# Nanobody substitutions against a bacterial HPt domain

A histidine, the kind of residue that gives histidine phosphotransfer (HPt) domains their name, lay at the edge of this mostly helical site, near exposed leucines and a run of acidic side chains. The target was a bacterial HPt domain-containing protein, possibly just one domain of it, and the binder was a nanobody. Every structure and effect here was predicted, and none was measured.

Target sequence: MDFQALADNLGFDLEEFKELVELFVDTGTADLNSVFSAIEEKDADKATKAVHSLKGASGNLGFMEVHQIAKKMEIDARNNRLEEISEPAKLIREKLKAISDQLNG

Starting nanobody: QVQLAETGGGLVQPGGARTLSCAASESSSRIYRMGWYRQAPGKPRELVAEIFRSGKTNYGDSLKGRFTISRDNAANTVNLQMNNLAPEDTALYYCNARSLTPAGFEEYWGQGTQVTVSS

Predicted starting complex, target first:
Amino acid sequence: MDFQALADNLGFDLEEFKELVELFVDTGTADLNSVFSAIEEKDADKATKAVHSLKGASGNLGFMEVHQIAKKMEIDARNNRLEEISEPAKLIREKLKAISDQLNG
Amino acid sequence: QVQLAETGGGLVQPGGARTLSCAASESSSRIYRMGWYRQAPGKPRELVAEIFRSGKTNYGDSLKGRFTISRDNAANTVNLQMNNLAPEDTALYYCNARSLTPAGFEEYWGQGTQVTVSS
């Protein structure tokens, strides 16, 4: 992912954009923890809320792969198909790690 | 929504010091930047200091190293230490916060606290 291009598109200098990415990784990780907890608890409302947060934040920053995965997960969570969101959540976790590694590299 | 509560304004003698404090409400976990602006009568609002989530700081050009911004991690609070105050520092000081929520980018302003430097 090209952080400079994303920053330019949103009107941020790279320094400020990296602050936003750090926030996104932190809050996104917390949202994923809530998704996994919601799956274990069989709590579709909790899962929907956490996925909605991931969808919004990823879309706002232009992380569109994460956004599209979260969009599908939100539909499944709203329909109480929690068995369908576990693997997509693990995929988002891998993508957040890649984003975090790039932020620090 | 985020509420910003400013404290610490008032009357100060030239050469004096004062600390301004800004506390963000408990719903403020998505803030990535807080800062202080000031506006003197007849002048545009100007940046005094800002601090990012990472701890990085920037200062307005006119401060000559007399002001320091810091963050209290436990309280989601930022402080502006002002030293060697002069009449030119008389202004209404505003706390500002910028956040990113699922709904988008948001910016918040406090109501301002007056600092008046007089002999």

Nanobody numbering is sequential along the chain. At the start, its CDR1 reached the target through Arg30 and Tyr32. CDR2 faced the target's Glu15, Glu16, Glu19 and Asp26, while CDR3 covered the target's Phe12, Leu20, Asn60 and Leu61. Each step made substitutions in the incumbent, the best nanobody so far, and was judged against it.

## Step 1: S29G/R30L/G104F

S29G/R30L/G104F was predicted to weaken binding severely. The nanobody's Arg30 had rested on target Thr27 and hydrogen-bonded to target Ser53, while Ser29 and Gly104 only grazed the surface. Leucine cannot make that side-chain bond, but the variant could not be placed reliably, so the cause stayed open.

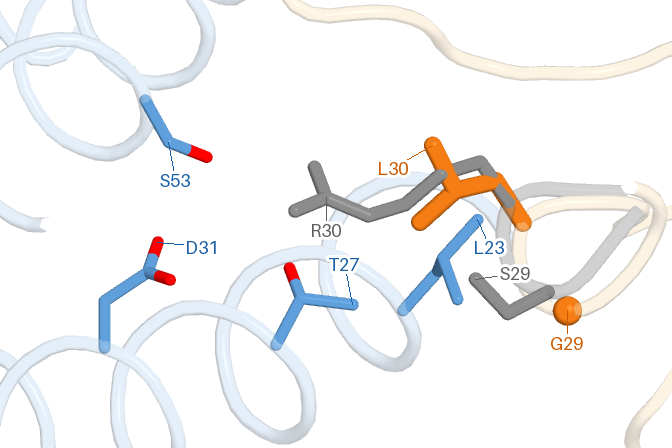
R30L and S29G near target Leu23, Thr27, Asp31 and Ser53, with old side chains gray, new ones orange and target residues blue. Dashes in these pictures mark polar contacts in a single prediction; a bond that most other predictions lack is treated as absent in the text.

## Step 2: S29H/F52I/S54T

With S29H/F52I/S54T, predicted binding was greatly reduced. In the incumbent, Phe52 lay against target Glu16 and Glu19, and Ser54 bonded to Glu19 through both backbone and side chain. Branched replacements may have crowded this spot, though no dependable model emerged to show it.

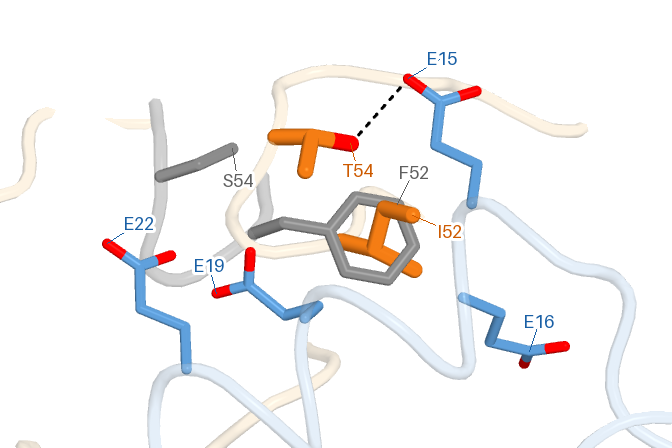
S54T and F52I beside target Glu15, Glu16, Glu19 and Glu22.

## Step 3: R53K/T101Y

R53K/T101Y was expected to hurt badly. The nanobody's Arg53 had lain across target Leu23 and formed a salt bridge with Asp26, and the backbone of Thr101 had bonded to target Asn60. Lysine kept the charge and tyrosine added bulk, but the complex was too uncertain to blame either.

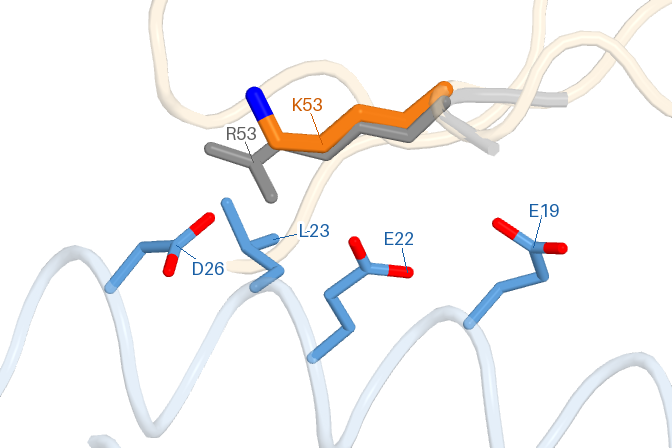
R53K with target Glu19, Glu22, Leu23 and Asp26.

## Step 4: F52H/L100N

F52H/L100N was far inferior by the score. The nanobody's Leu100 had nestled against target Leu20, Asn60 and Leu61, whereas asparagine kept only a hydrogen bond to Asn60. Its new His52 bonded to target Glu19, but Ser54 let go of that residue. A polar amide probably suited the leucine patch poorly, although the CDR2 rearrangement could also have mattered.

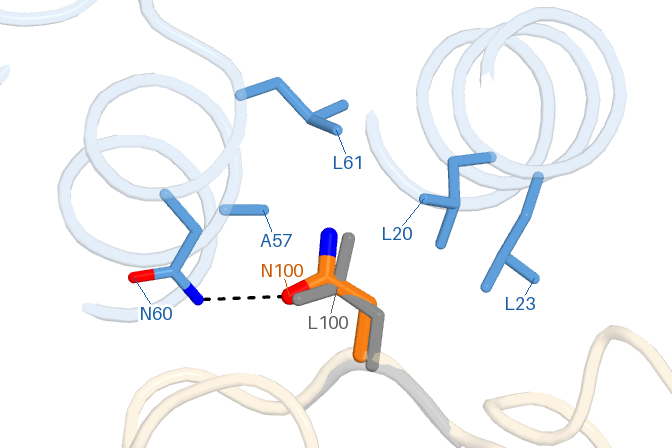
L100N among target Leu20, Leu23, Ala57, Asn60 and Leu61.

## Step 5: K56R

K56R left predicted binding essentially unchanged. Arginine still leaned on target Glu15 but lacked the lysine's salt bridge, and the nanobody's Phe105 slipped off target Leu61. That particular salt bridge appeared dispensable, and the incumbent stayed.

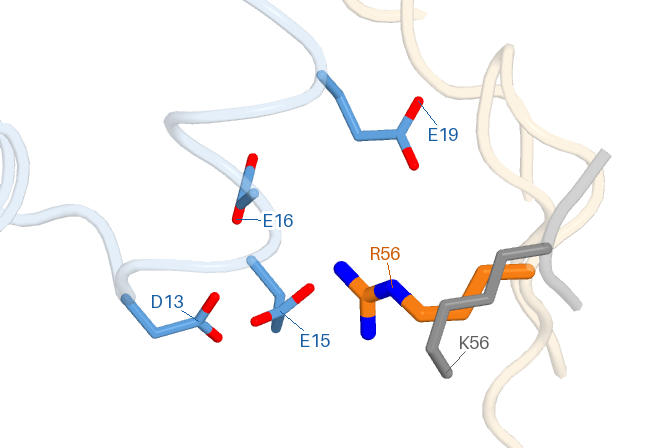
K56R near target Asp13, Glu15, Glu16 and Glu19.

## Step 6: F52Y

Predicted binding was about the same with F52Y. Tyrosine covered target Glu16 and Glu19 as phenylalanine had, and its hydroxyl found no bonding partner on the target. Either ring seemed acceptable, and Phe52 was retained.

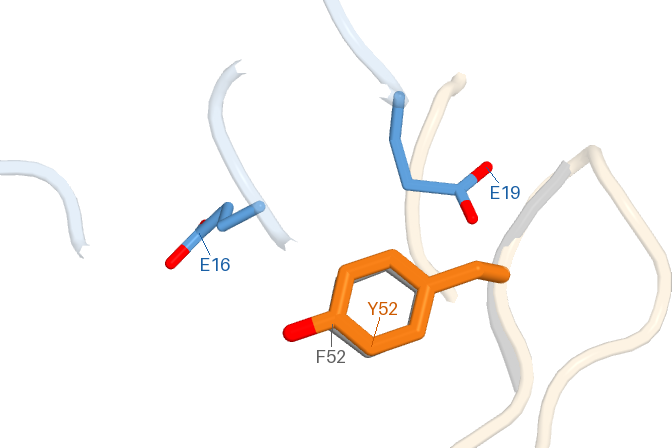
F52Y against target Glu16 and Glu19.

## Step 7: Y32F/F52L/P102K

Y32F/F52L/P102K was predicted to diminish binding sharply. It removed the Tyr32 hydroxyl, which had bonded to target Glu16, along with the Phe52 ring and the proline that sat on target Ser53. Without a trustworthy bound structure, these losses could not be separated.

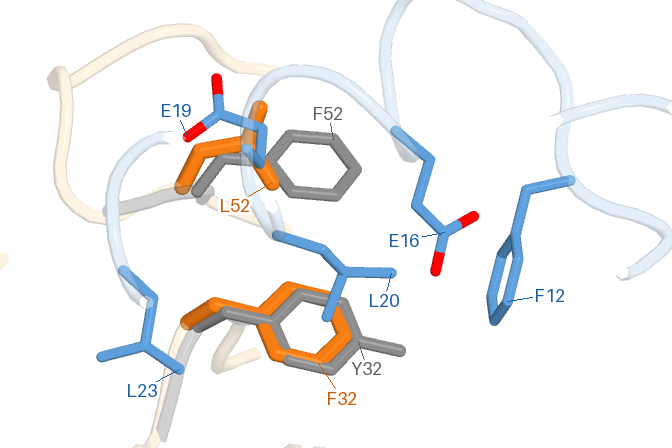
Y32F and F52L, laid onto the earlier design's pose, with target Phe12, Glu16, Glu19, Leu20 and Leu23.

## Step 8: S29A/F52L/P102G

S29A/F52L/P102G was expected to hurt. Ala29 stayed peripheral, Leu52 reached target Glu19 but not Glu16, and the nanobody's Tyr32 also left Glu16. Gly102 merely brushed the target helix and lost the proline's backbone bond to Asn60. Smaller side chains and a looser CDR3 may have shared the cost.

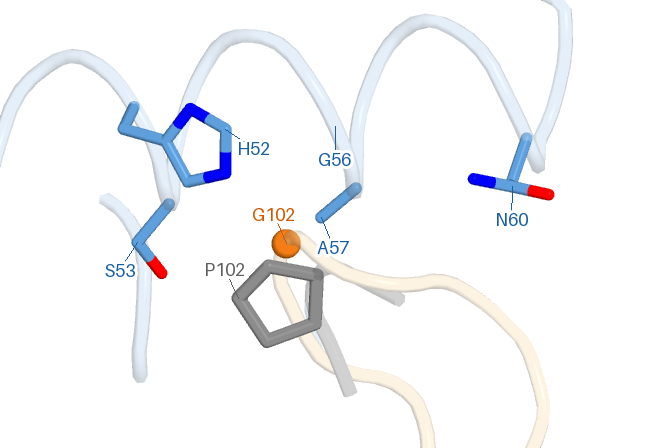
P102G facing target His52, Ser53, Gly56, Ala57 and Asn60.

## Step 9: R53Y

R53Y was predicted to strengthen binding. Tyrosine preserved the backbone bond to target Glu19 and the contact with Leu23 and Asp26, and it extended onto Glu22. A hydrogen bond to Asp26 replaced the salt bridge. A flat ring with a polar tip apparently fitted this partly oily, partly acidic surface better than a flexible cation. The variant became the incumbent.

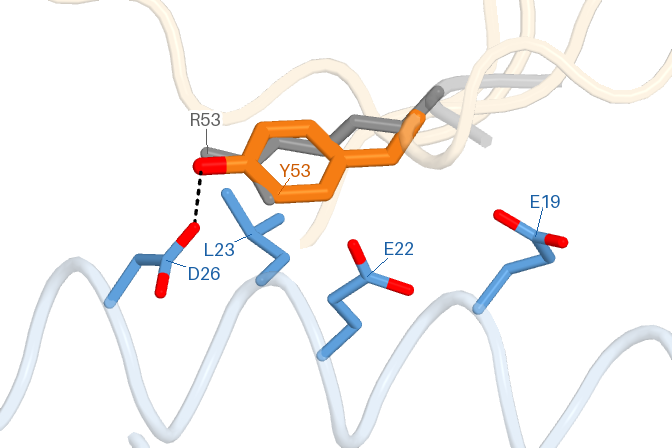
R53Y alongside target Glu19, Glu22, Leu23 and Asp26.

## Step 10: Y53W

Y53W reduced predicted binding by a wide margin. Tryptophan still covered target Glu22, Leu23 and Asp26, but the hydrogen bonds to Asp26 and Glu19 were both gone. Aromatic surface alone seemed insufficient: the larger ring lacked the hydroxyl and may have displaced the backbone.

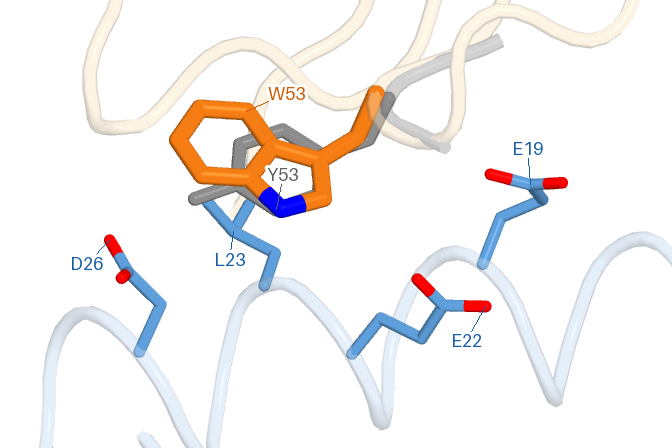
Y53W over target Glu19, Glu22, Leu23 and Asp26.

## Step 11: F105S

F105S was expected to hurt a great deal. The nanobody's phenylalanine had spanned target Phe12 and Leu20, while serine reached only Phe12. The backbone bonds from Thr101 and Pro102 to target Asn60 disappeared too, as did Arg30's bond to target Ser53. The ring probably both covered hydrophobic surface and held CDR3 in place.

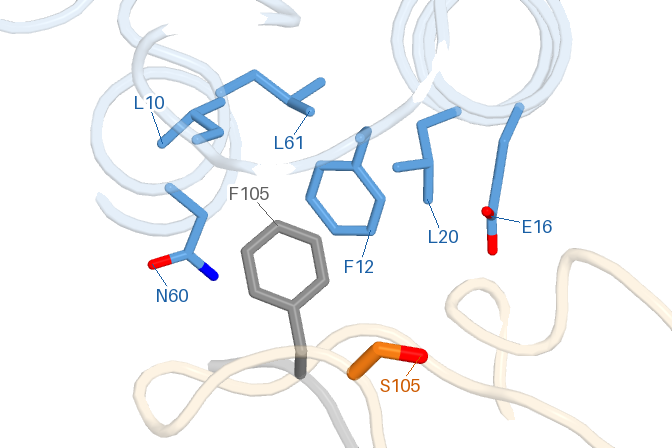
F105S near target Leu10, Phe12, Glu16, Leu20, Asn60 and Leu61.

## Step 12: Y32L

Y32L was predicted to weaken binding markedly, and it yielded no credible complex. In this incumbent, Tyr32 had rested on target Glu16 and Leu20 without a hydrogen bond. That suggested the ring's shape and reach mattered, and that hydrophobicity alone could not replace them.

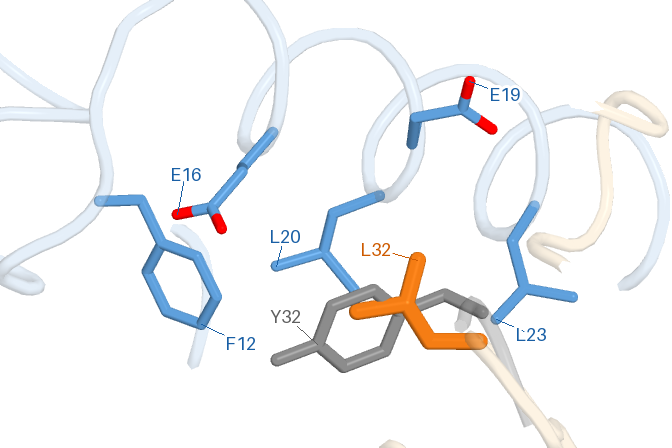
Y32L with target Phe12, Glu16, Glu19, Leu20 and Leu23.

## Step 13: S54Q

S54Q was inferior by the score. Glutamine kept the backbone bond to target Glu19 and lay against Glu19 and Glu22, but lost the serine's side-chain hydrogen bond. The nanobody's Tyr32 also came off target Glu16. A short hydroxyl likely met the carboxylate better than a long amide could.

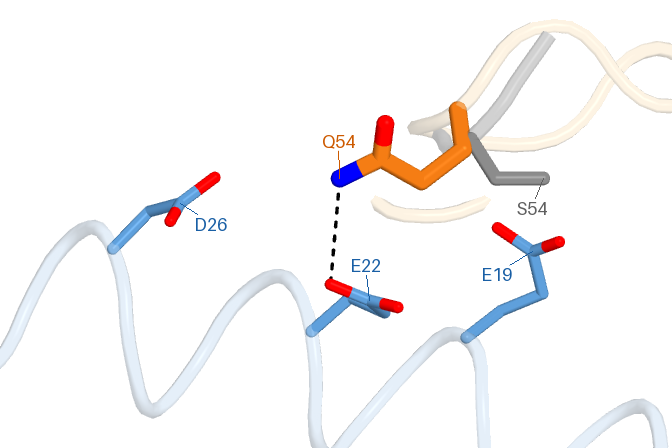
S54Q beside target Glu19, Glu22 and Asp26.

## Step 14: R30Y/L100P/T101S

Predicted binding fell steeply with R30Y/L100P/T101S. Tyr30 gained contacts, including hydrogen bonds to target Thr27 and Asp31. However, Pro100 retained only target Leu20, residues 101 and 102 of the nanobody lost their backbone bonds to Asn60, and Phe105 left Leu20. The CDR3 losses plausibly outweighed the CDR1 gains, though no substitution was tested alone.

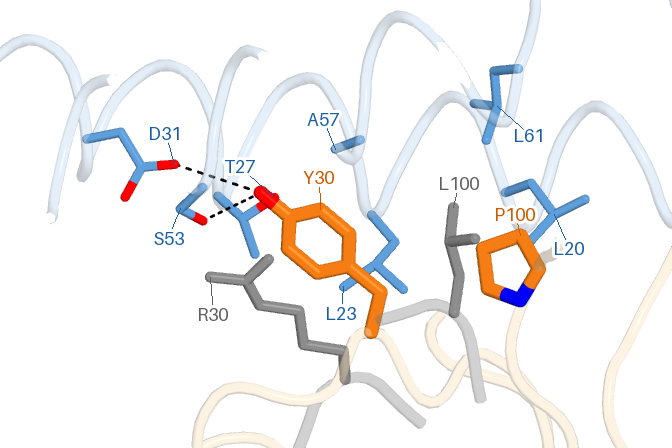
R30Y and L100P with target Leu20, Leu23, Thr27, Asp31, Ser53, Ala57 and Leu61.

## Step 15: K56R/L100F

K56R/L100F was predicted to boost binding. Phe100 kept the leucine's contacts with target Leu20, Asn60 and Leu61 and added Leu23 and Ala57. Arg56 formed a salt bridge with target Glu19, which the lysine had only skimmed, while Arg30 lost its bond to target Ser53. Fuller coverage of the hydrophobic patch was an attractive explanation, since K56R had been neutral earlier, but its new salt bridge may have contributed. Both substitutions entered the incumbent.

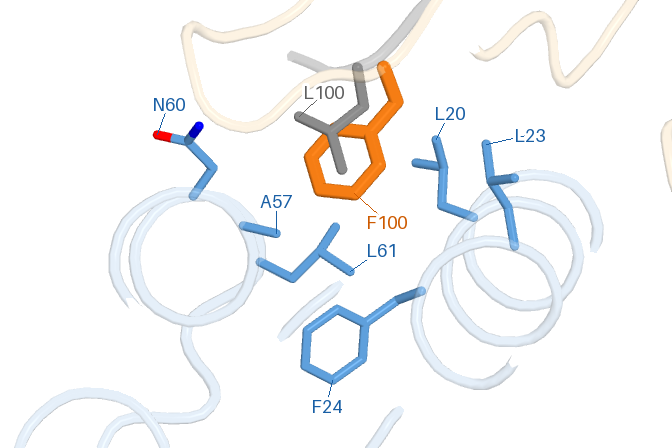
L100F among target Leu20, Leu23, Phe24, Ala57, Asn60 and Leu61.

## Step 16: S29D/M34T/P102Y

S29D/M34T/P102Y improved predicted binding. Tyr102 maintained the backbone bond to target Asn60 and the contacts with Ser53 and Gly56, and it also reached the target's His52. A ring can lie close to a helix where glycine leaves room, which may explain the gain. Asp29 hardly met the target and Thr34 made no lasting contact, but indirect effects could not be excluded. All three were kept.

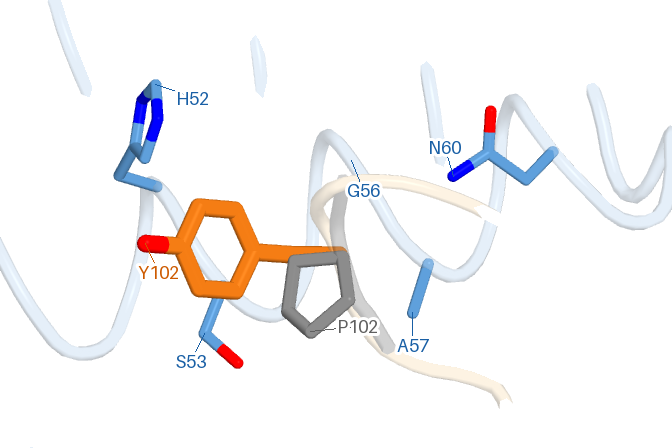
P102Y against target His52, Ser53, Gly56, Ala57 and Asn60.

## The resulting nanobody

The best design carried S29D/M34T/R53Y/K56R/L100F/P102Y. It was far superior to the start by the score, and its interface was modelled with confidence.

Final sequence: QVQLAETGGGLVQPGGARTLSCAASESSDRIYRTGWYRQAPGKPRELVAEIFYSGRTNYGDSLKGRFTISRDNAANTVNLQMNNLAPEDTALYYCNARSFTYAGFEEYWGQGTQVTVSS

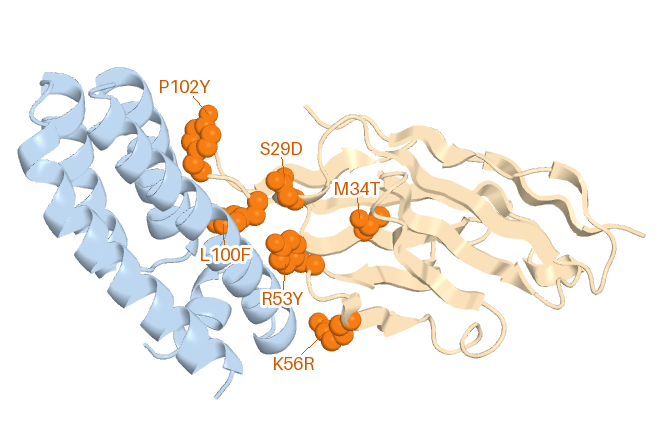
The final complex, with the target pale blue, the nanobody pale orange and side chains that differ from the start as orange spheres.

## What the target wanted

The predictions favored aromatic side chains around the target's Leu20: nanobody Tyr32, Phe105 reaching to Phe12, and Phe100 spreading to Leu23, Ala57 and Leu61. They also favored a CDR3 whose backbone at positions 101 and 102 bonded to target Asn60. Tyr102 lay by target His52 and Gly56, though it was never tested alone.

Along the acidic helix, the predictions favored well-placed polar groups. Nanobody Tyr53 covered target Leu23 and bonded to Asp26, the small Ser54 held Glu19, and position 52 accepted phenylalanine or tyrosine. Arg56 and Arg98 supplied salt bridges to target Glu19 and Glu16, although neither was shown to be essential.

The substitutions to avoid, by these predictions, were leucine at nanobody position 32, tryptophan at 53, glutamine at 54 and serine at 105. Asparagine or proline at 100 and nonaromatic residues at 52 were suspect on weaker evidence, having appeared only in combinations. New contacts did not pay in variants that gave up the hydrogen bonds from Ser54 to target Glu19 or from CDR3 to target Asn60.